# Reading a nanobody interface with octopus profilin

The target is profilin from octopus.

Target sequence: MENPLMILQEILMKTQHVQQAAIVDARSNMVKASSIGFTLDYEALANFQFAFKNPMLIRERGLEYNKMLYTVVRAEPDVVYAKLDKRGIVLVKTNTFIVVATYIEGMYPSVCVEAVERLADYLKFKNK

Starting nanobody (VHH), numbered sequentially along the chain: QVQLVESGGGLVQAGGSLRLSCAASGRTLSRLDTGWFRQAPGKERESVAAIKRSDGSTHYADSVKGRFTISRDNSKNTVYLQMNSLKPEDTAVYYCAATYFEFTELTEEISYWGQGTQVTVSS

In silico complex, binder last:
Amino acid sequence: MENPLMILQEILMKTQHVQQAAIVDARSNMVKASSIGFTLDYEALANFQFAFKNPMLIRERGLEYNKMLYTVVRAEPDVVYAKLDKRGIVLVKTNTFIVVATYIEGMYPSVCVEAVERLADYLKFKNK
Amino acid sequence: QVQLVESGGGLVQAGGSLRLSCAASGRTLSRLDTGWFRQAPGKERESVAAIKRSDGSTHYADSVKGRFTISRDNSKNTVYLQMNSLKPEDTAVYYCAATYFEFTELTEEISYWGQGTQVTVSS
Repeated sequence: MENPLMILQEILMKTQHVQQAAIVDARSNMVKASSIGFTLDYEALANFQFAFKNPMLIRERGLEYNKMLYTVVRAEPDVVYAKLDKRGIVLVKTNTFIVVATYIEGMYPSVCVEAVERLADYLKFKNK
Repeated sequence: QVQLVESGGGLVQAGGSLRLSCAASGRTLSRLDTGWFRQAPGKERESVAAIKRSDGSTHYADSVKGRFTISRDNSKNTVYLQMNSLKPEDTAVYYCAATYFEFTELTEEISYWGQGTQVTVSS
């Protein structure tokens, strides 16, 4: 990935339906790019990895992020969508990256999810 | 931006058959749960049939089980509703629906709606 911050801004943030976003190395959990002020600590990244490995369990238990428990509304080995009231978190895993995005009240969840899915499709097309 | 365009509605006699089509553009249907809702005059919009993106499993409202069949053709990016043994009670505007989330009977969980196609079943 040649310019991860530019890709994050152009594909995700420009939609105005993504509150915060990050592109994370799927193997090391190193944050390659993030929106301003978006901090993903070790526990959050470990929980995301657990969710991808355990989609059936996370659908039942929910996804903990930032001390809040989100209801998981879709979980597959490479996709986790979770919501809590009018806020949500979208996780998509490619071969080399995890794309993370959040939305809040006033944002359209479908636009957020579509943007993340399109970014993930672009990365998968580039064998990343 | 996903666009859904329904076709195949019309007037049919009771006991007859009709096939609705929903052509999608802007995204492949393999990335979406899809289905059909219907709304009769003066009634709330209700779920009719759904097909899941993950495994292609189907779900039907009790009122249409055994008579309606939902199917998907990914090569044409189209979902279909085959309606057999039609009854006057099936008269409604039929809406194609799609979501990135799990397809449910709750209309607020739907991401995209078509404009609808009228189905009228005469006795």

All structures here are computer models, and all binding effects are predicted from them rather than measured.

## 1. Design R31Y

The mutation R31Y puts tyrosine in place of the binder's Arg31, a CDR1 residue that forms a salt bridge with profilin's Glu117. Predicted affinity after R31Y stands below that of the baseline, the best design so far, which for now is the starting nanobody.

The variant cannot be placed reliably on the target, so its contacts are unknown. Losing a positive charge beside an acidic helix residue is the likely cost, and Arg31 stays.

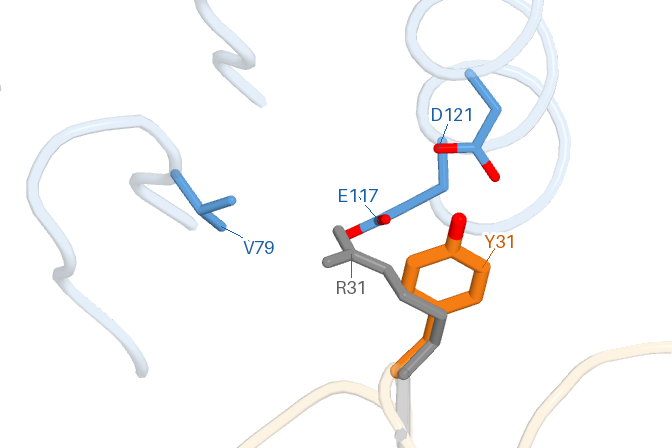
R31Y, laid onto the earlier design's pose, with the old side chain in gray, the new one in orange, and profilin's Val79, Glu117 and Asp121 in blue. These views use one predicted model apiece and draw its polar contacts as dashes; a bond that most other predictions lack is treated as absent in the text.

## 2. Design R53K

In CDR2, Arg53 becomes lysine. The arginine bridges to the target's Glu76 and Glu117 and rests against its Arg74, despite their like charges. Relative to the baseline, R53K makes the predicted interaction with the target much weaker.

No dependable binding geometry emerges, and the mutation is dropped. Lysine keeps the charge, so shape probably matters: arginine's broad, flat guanidinium group can span separate carboxylates and stack on another arginine, which lysine's compact amine does poorly.

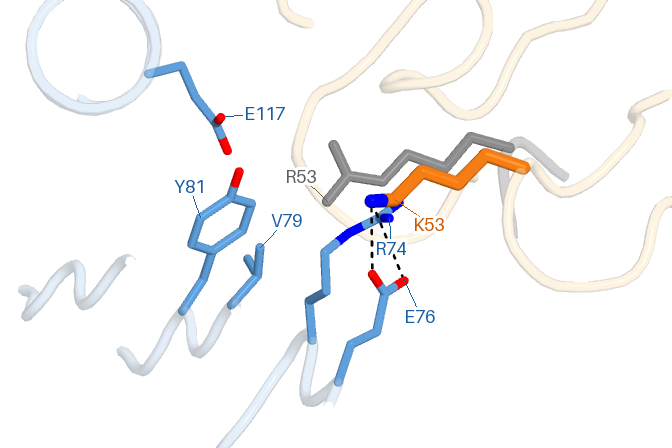
R53K with the target's Arg74, Glu76, Val79, Tyr81 and Glu117.

## 3. Design E102I

Isoleucine replaces Glu102 of CDR3, the salt-bridge partner of profilin's Arg59. With the baseline as reference, the binder's computed affinity following E102I decreases sharply.

How this variant would sit is uncertain. A branched hydrocarbon cannot pair with Arg59, which plausibly explains the loss, and the glutamate is retained.

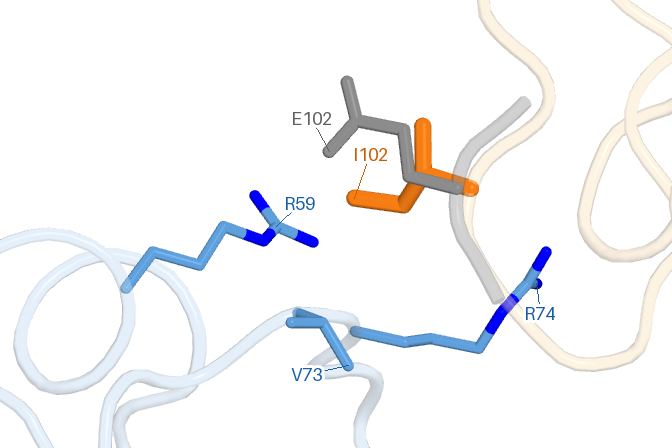
E102I with profilin's Arg59, Val73 and Arg74.

## 4. Design R31G

Glycine at binder position 31 removes the side chain that pairs with the target's Glu117. Modelled affinity after R31G stands far below that of the baseline.

The model settles on no trustworthy arrangement. Besides giving up the charge, glycine may loosen CDR1, making the loop more costly to order on binding. The baseline is unchanged.

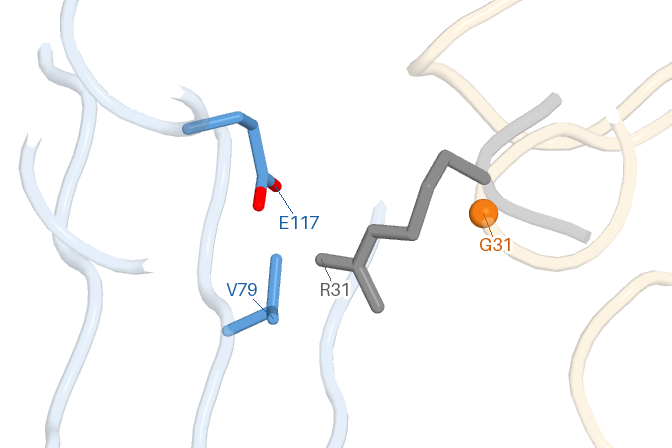
R31G with the target's Val79 and Glu117.

## 5. Design E109W

Glu109 in CDR3 forms a salt bridge with Lys83 on a profilin strand, and here it becomes tryptophan. Relative to the baseline, E109W is predicted to weaken the interaction.

The position of the new ring cannot be established. A bulky, neutral indole presumably makes a poor substitute for a carboxylate opposite this lysine, and the mutation is set aside.

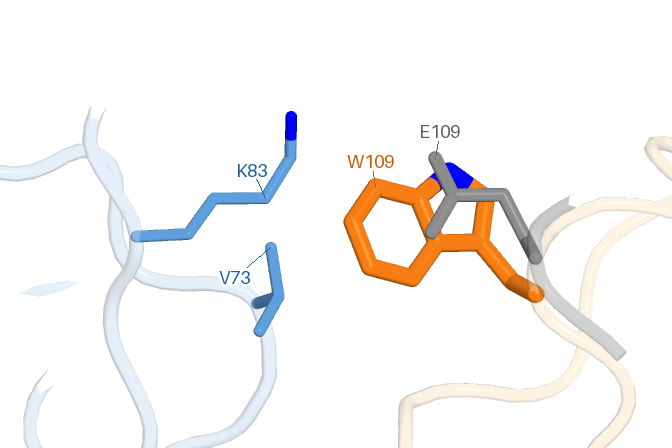
E109W with profilin's Val73 and Lys83.

## 6. Design Y100I

This design exchanges Tyr100 of CDR3 for isoleucine. The tyrosine lies against the target's helical Val113, Glu114 and Glu117, and makes a backbone hydrogen bond to its Arg74. Following Y100I, expected affinity decreases from the baseline.

There is no reliable complex to inspect. Isoleucine has the same backbone groups, so the likelier problem is that its short, branched side chain covers the helix less well than a flat ring. Tyr100 remains.

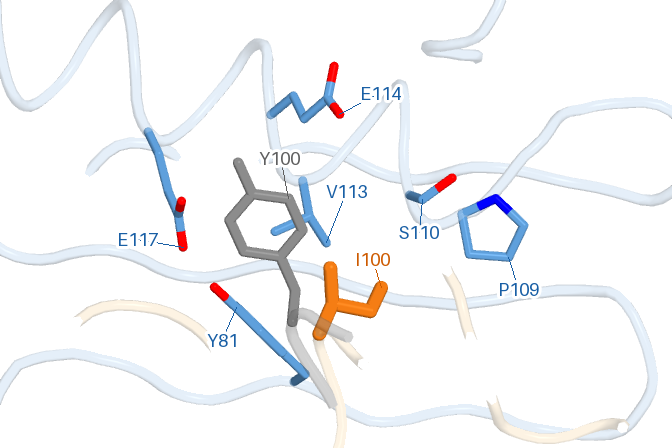
Y100I with the target's Tyr81, Pro109, Ser110, Val113, Glu114 and Glu117.

## 7. Design R31F

Phenylalanine now takes the place of the binder's Arg31, the partner of profilin's Glu117. Predicted affinity after R31F stands well below that of the baseline, a large loss.

The binding mode is again unresolved, and arginine is kept. Tyrosine, glycine and phenylalanine all lack its charge, which suggests a shared cause. Tyrosine's hydroxyl might account for its milder penalty, but no contacts are available to support that.

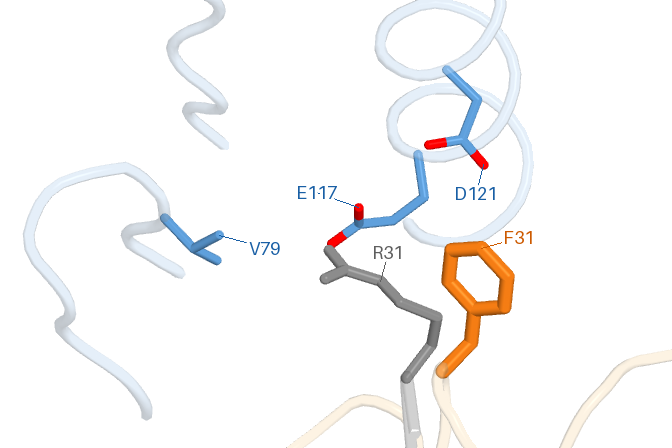
R31F with profilin's Val79, Glu117 and Asp121.

## 8. Design E109D

Aspartate shortens the binder's Glu109, which pairs with the target's Lys83, by one methylene group. Relative to the baseline, E109D makes the modelled interaction stronger, and this design becomes the new baseline.

Asp109 keeps the salt bridge to Lys83. Elsewhere, the binder's Arg31 gains a bridge to profilin's Asp121 and its Glu102 settles against profilin's Arg74, while its Phe101 loses contact with the target's Val113. The shorter acid may preserve the charge pair while letting the loops seat a little differently.

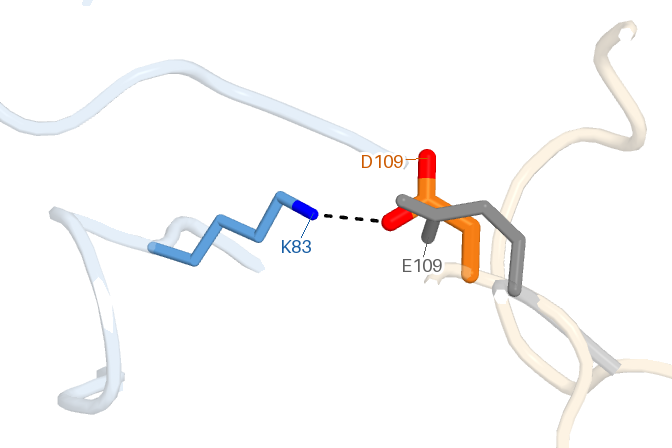
E109D with the target's Lys83.

## 9. Design D109L

The newly adopted Asp109, bridged to profilin's Lys83, is changed to leucine. Against the updated baseline, computed affinity following D109L decreases.

Leu109 leans on the target's Val73 and Lys83, and the binder's Phe101 regains its contact with profilin's Val113. This added packing apparently does not repay the lost salt bridge. Taken with the tryptophan result, it points to a preference for an acid here, and Asp109 is carried forward.

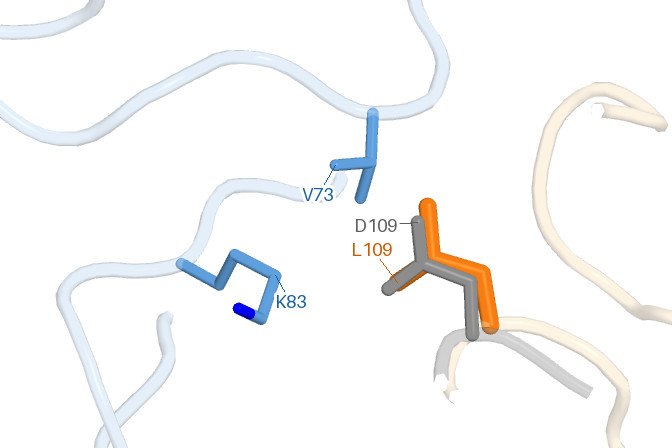
D109L with profilin's Val73 and Lys83.

## 10. Design T28S

Thr28 in CDR1, which has no persistent contact with profilin, becomes serine. Predicted affinity after T28S stands above that of the baseline, so the mutation joins E109D.

Ser28 makes no lasting contact either, and the contacts do not explain the gain. Removing threonine's methyl group could alter the loop's preferred shape, but that is conjecture.

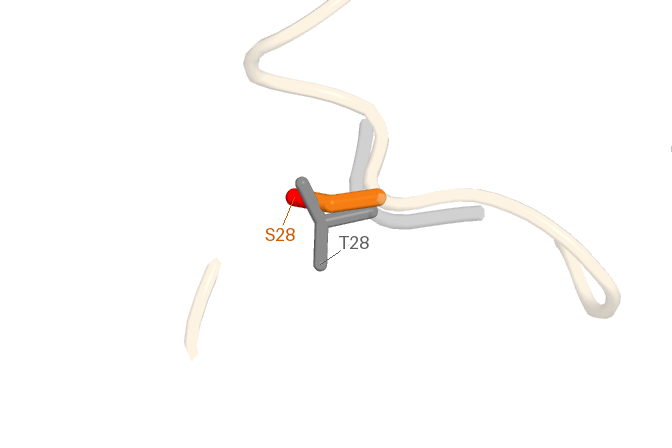
T28S, with no target residue near enough to be drawn.

## 11. Design E102G

Glycine replaces the binder's Glu102. In the current baseline, this glutamate bridges to profilin's Arg59, lies against its Arg74 and shares a backbone-to-backbone hydrogen bond with its Val73. Relative to that baseline, E102G makes the predicted interaction far weaker.

Gly102 only grazes Val73 and Arg74, although the binder's Phe101 picks up a contact with the target's Pro109. Since isoleucine also fares badly, the acidic side chain probably anchors this stretch of CDR3 against the target's strand. The mutation is discarded.

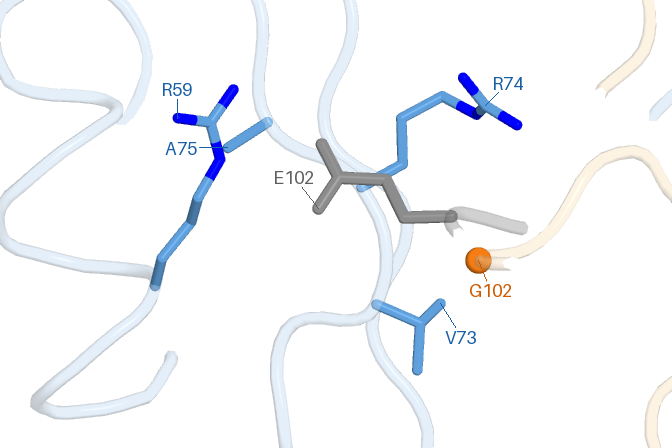
E102G with the target's Arg59, Val73, Arg74 and Ala75.

## 12. Design Y112L

Tyr112 of CDR3, which hydrogen-bonds to profilin's Glu114, is mutated to leucine. With the baseline as reference, expected affinity following Y112L decreases greatly.

The variant's placement is too uncertain to assign contacts. Leucine is shorter and has no hydroxyl to offer the carboxylate, so it likely gives up both reach and a polar bond. Tyr112 stays.

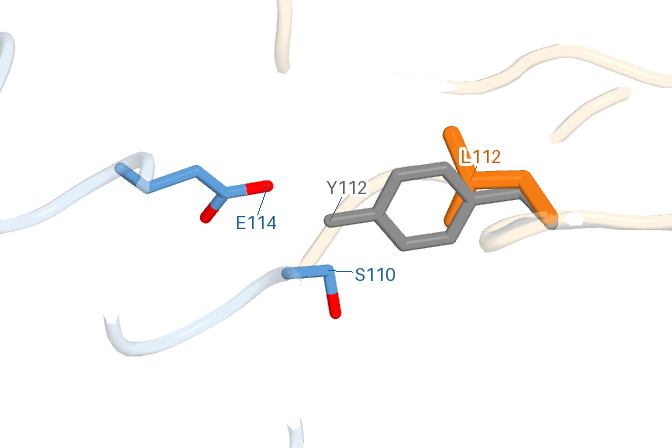
Y112L, laid onto the earlier design's pose, with profilin's Ser110 and Glu114.

## 13. Design F103W

Tryptophan enlarges the aromatic side chain of Phe103, a CDR3 residue that does not consistently touch the target. Modelled affinity after F103W stands far above that of the baseline, and the mutation is kept alongside T28S and E109D.

Trp103 likewise finds no stable partner on profilin. The only new feature is that the binder's Arg27 comes near the target's Arg118, and this meeting of like charges does not explain the improvement. The larger ring might brace CDR3 from within the nanobody.

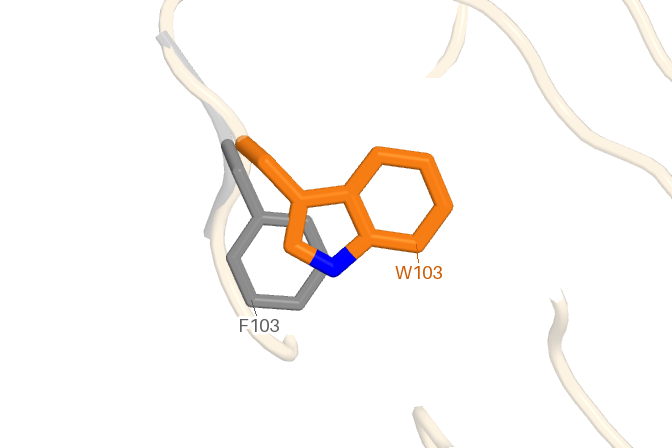
F103W, with no target residue close enough to appear.

## 14. Design R31H

Histidine is substituted for the binder's Arg31, which now bridges to profilin's Glu117 and Asp121. Relative to the baseline, R31H makes the computed interaction much weaker.

His31 merely brushes the target's Arg74, Glu117 and Asp121. Other salt bridges disappear too: the binder's Asp33 loses profilin's Arg74, and the binder's Arg53 loses profilin's Glu76 and Glu117. Histidine is short and mostly uncharged at neutral pH, and the wider disruption suggests that Arg31 helps hold a network of charges in register. The baseline stands.

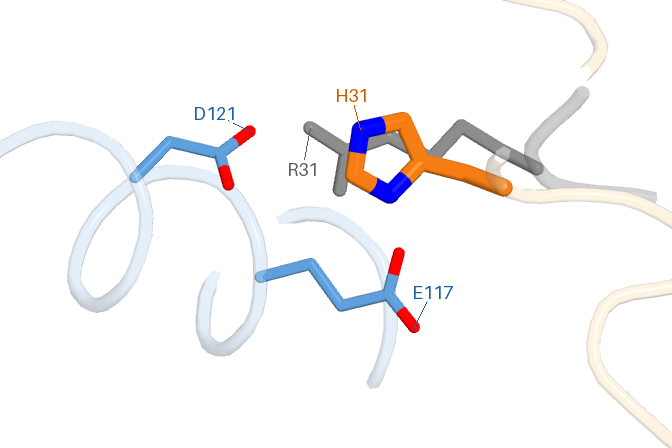
R31H with the target's Glu117 and Asp121.

## 15. Design R31K

Lysine replaces the same Arg31, offering a different basic group to the target's Glu117 and Asp121. Following R31K, predicted affinity decreases from the baseline, and the mutation is not adopted.

Lys31 bridges only to Asp121. The binder's Gly26 gains a backbone hydrogen bond to profilin's Arg118, and its Arg27 gains a bridge to Asp121. Meanwhile, its Tyr100 loses a hydrogen bond to the target's Glu114, and its Glu102 no longer nestles against the target's Val73. Charge seems to do only part of the job, with arginine's forked tip better suited to engaging the acids together.

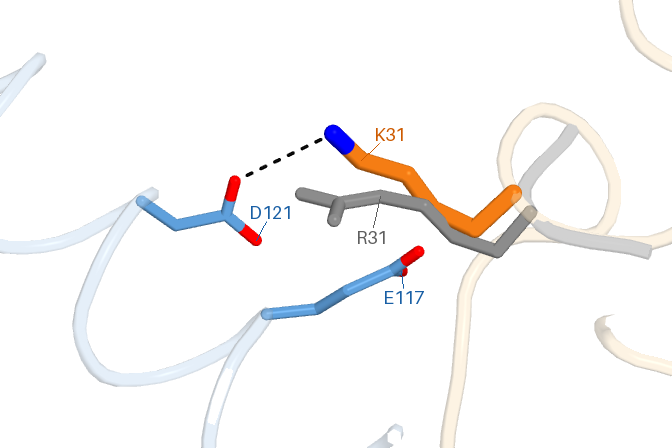
R31K with profilin's Glu117 and Asp121.

## What this target wants from a binder

The best design overall is design 13, which carries T28S, F103W and E109D. It is predicted to bind far better than the starting nanobody, and its interface is modelled with confidence.

Final sequence: QVQLVESGGGLVQAGGSLRLSCAASGRSLSRLDTGWFRQAPGKERESVAAIKRSDGSTHYADSVKGRFTISRDNSKNTVYLQMNSLKPEDTAVYYCAATYFEWTELTEDISYWGQGTQVTVSS

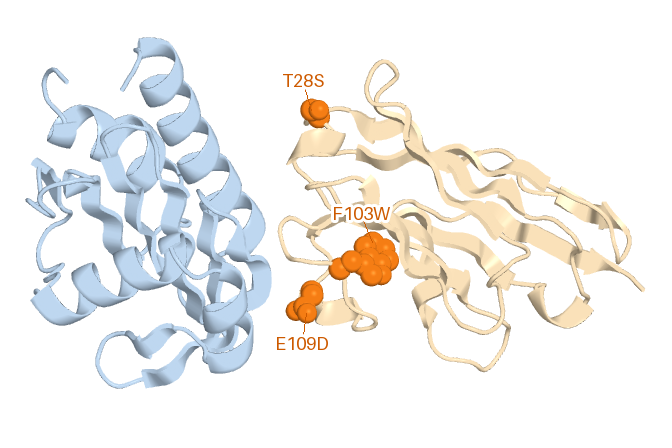
The whole final complex, with profilin in pale blue, the nanobody in pale orange and the side chains that differ from the start as orange spheres.

The predictions favor a binder that matches profilin's charges in shape as well as sign. The target's Glu76, Glu117 and Asp121 are best met by arginines at binder positions 31 and 53, where even lysine falls short. The target's Arg59 calls for glutamate at binder position 102, and its Lys83 for an acid at 109, preferably aspartate.

Along the target helix bearing Ser110, Val113 and Glu114, the models favor binder tyrosines at 100 and 112, which combine ring packing with hydrogen bonds to Glu114. The binder's Arg27 pairs with profilin's Glu117, its Asp33 pairs with profilin's Arg74, and its Phe101 covers profilin's Val73 and Tyr81, although no mutation tests these roles. Serine at binder position 28 and especially tryptophan at 103 are also favored, for reasons that direct contacts do not reveal.

The changes to avoid, on these predictions, are trading salt-bridging residues for hydrophobic ones or glycine, replacing Arg31 or Arg53 with another basic residue, and reducing the interface tyrosines to aliphatic side chains.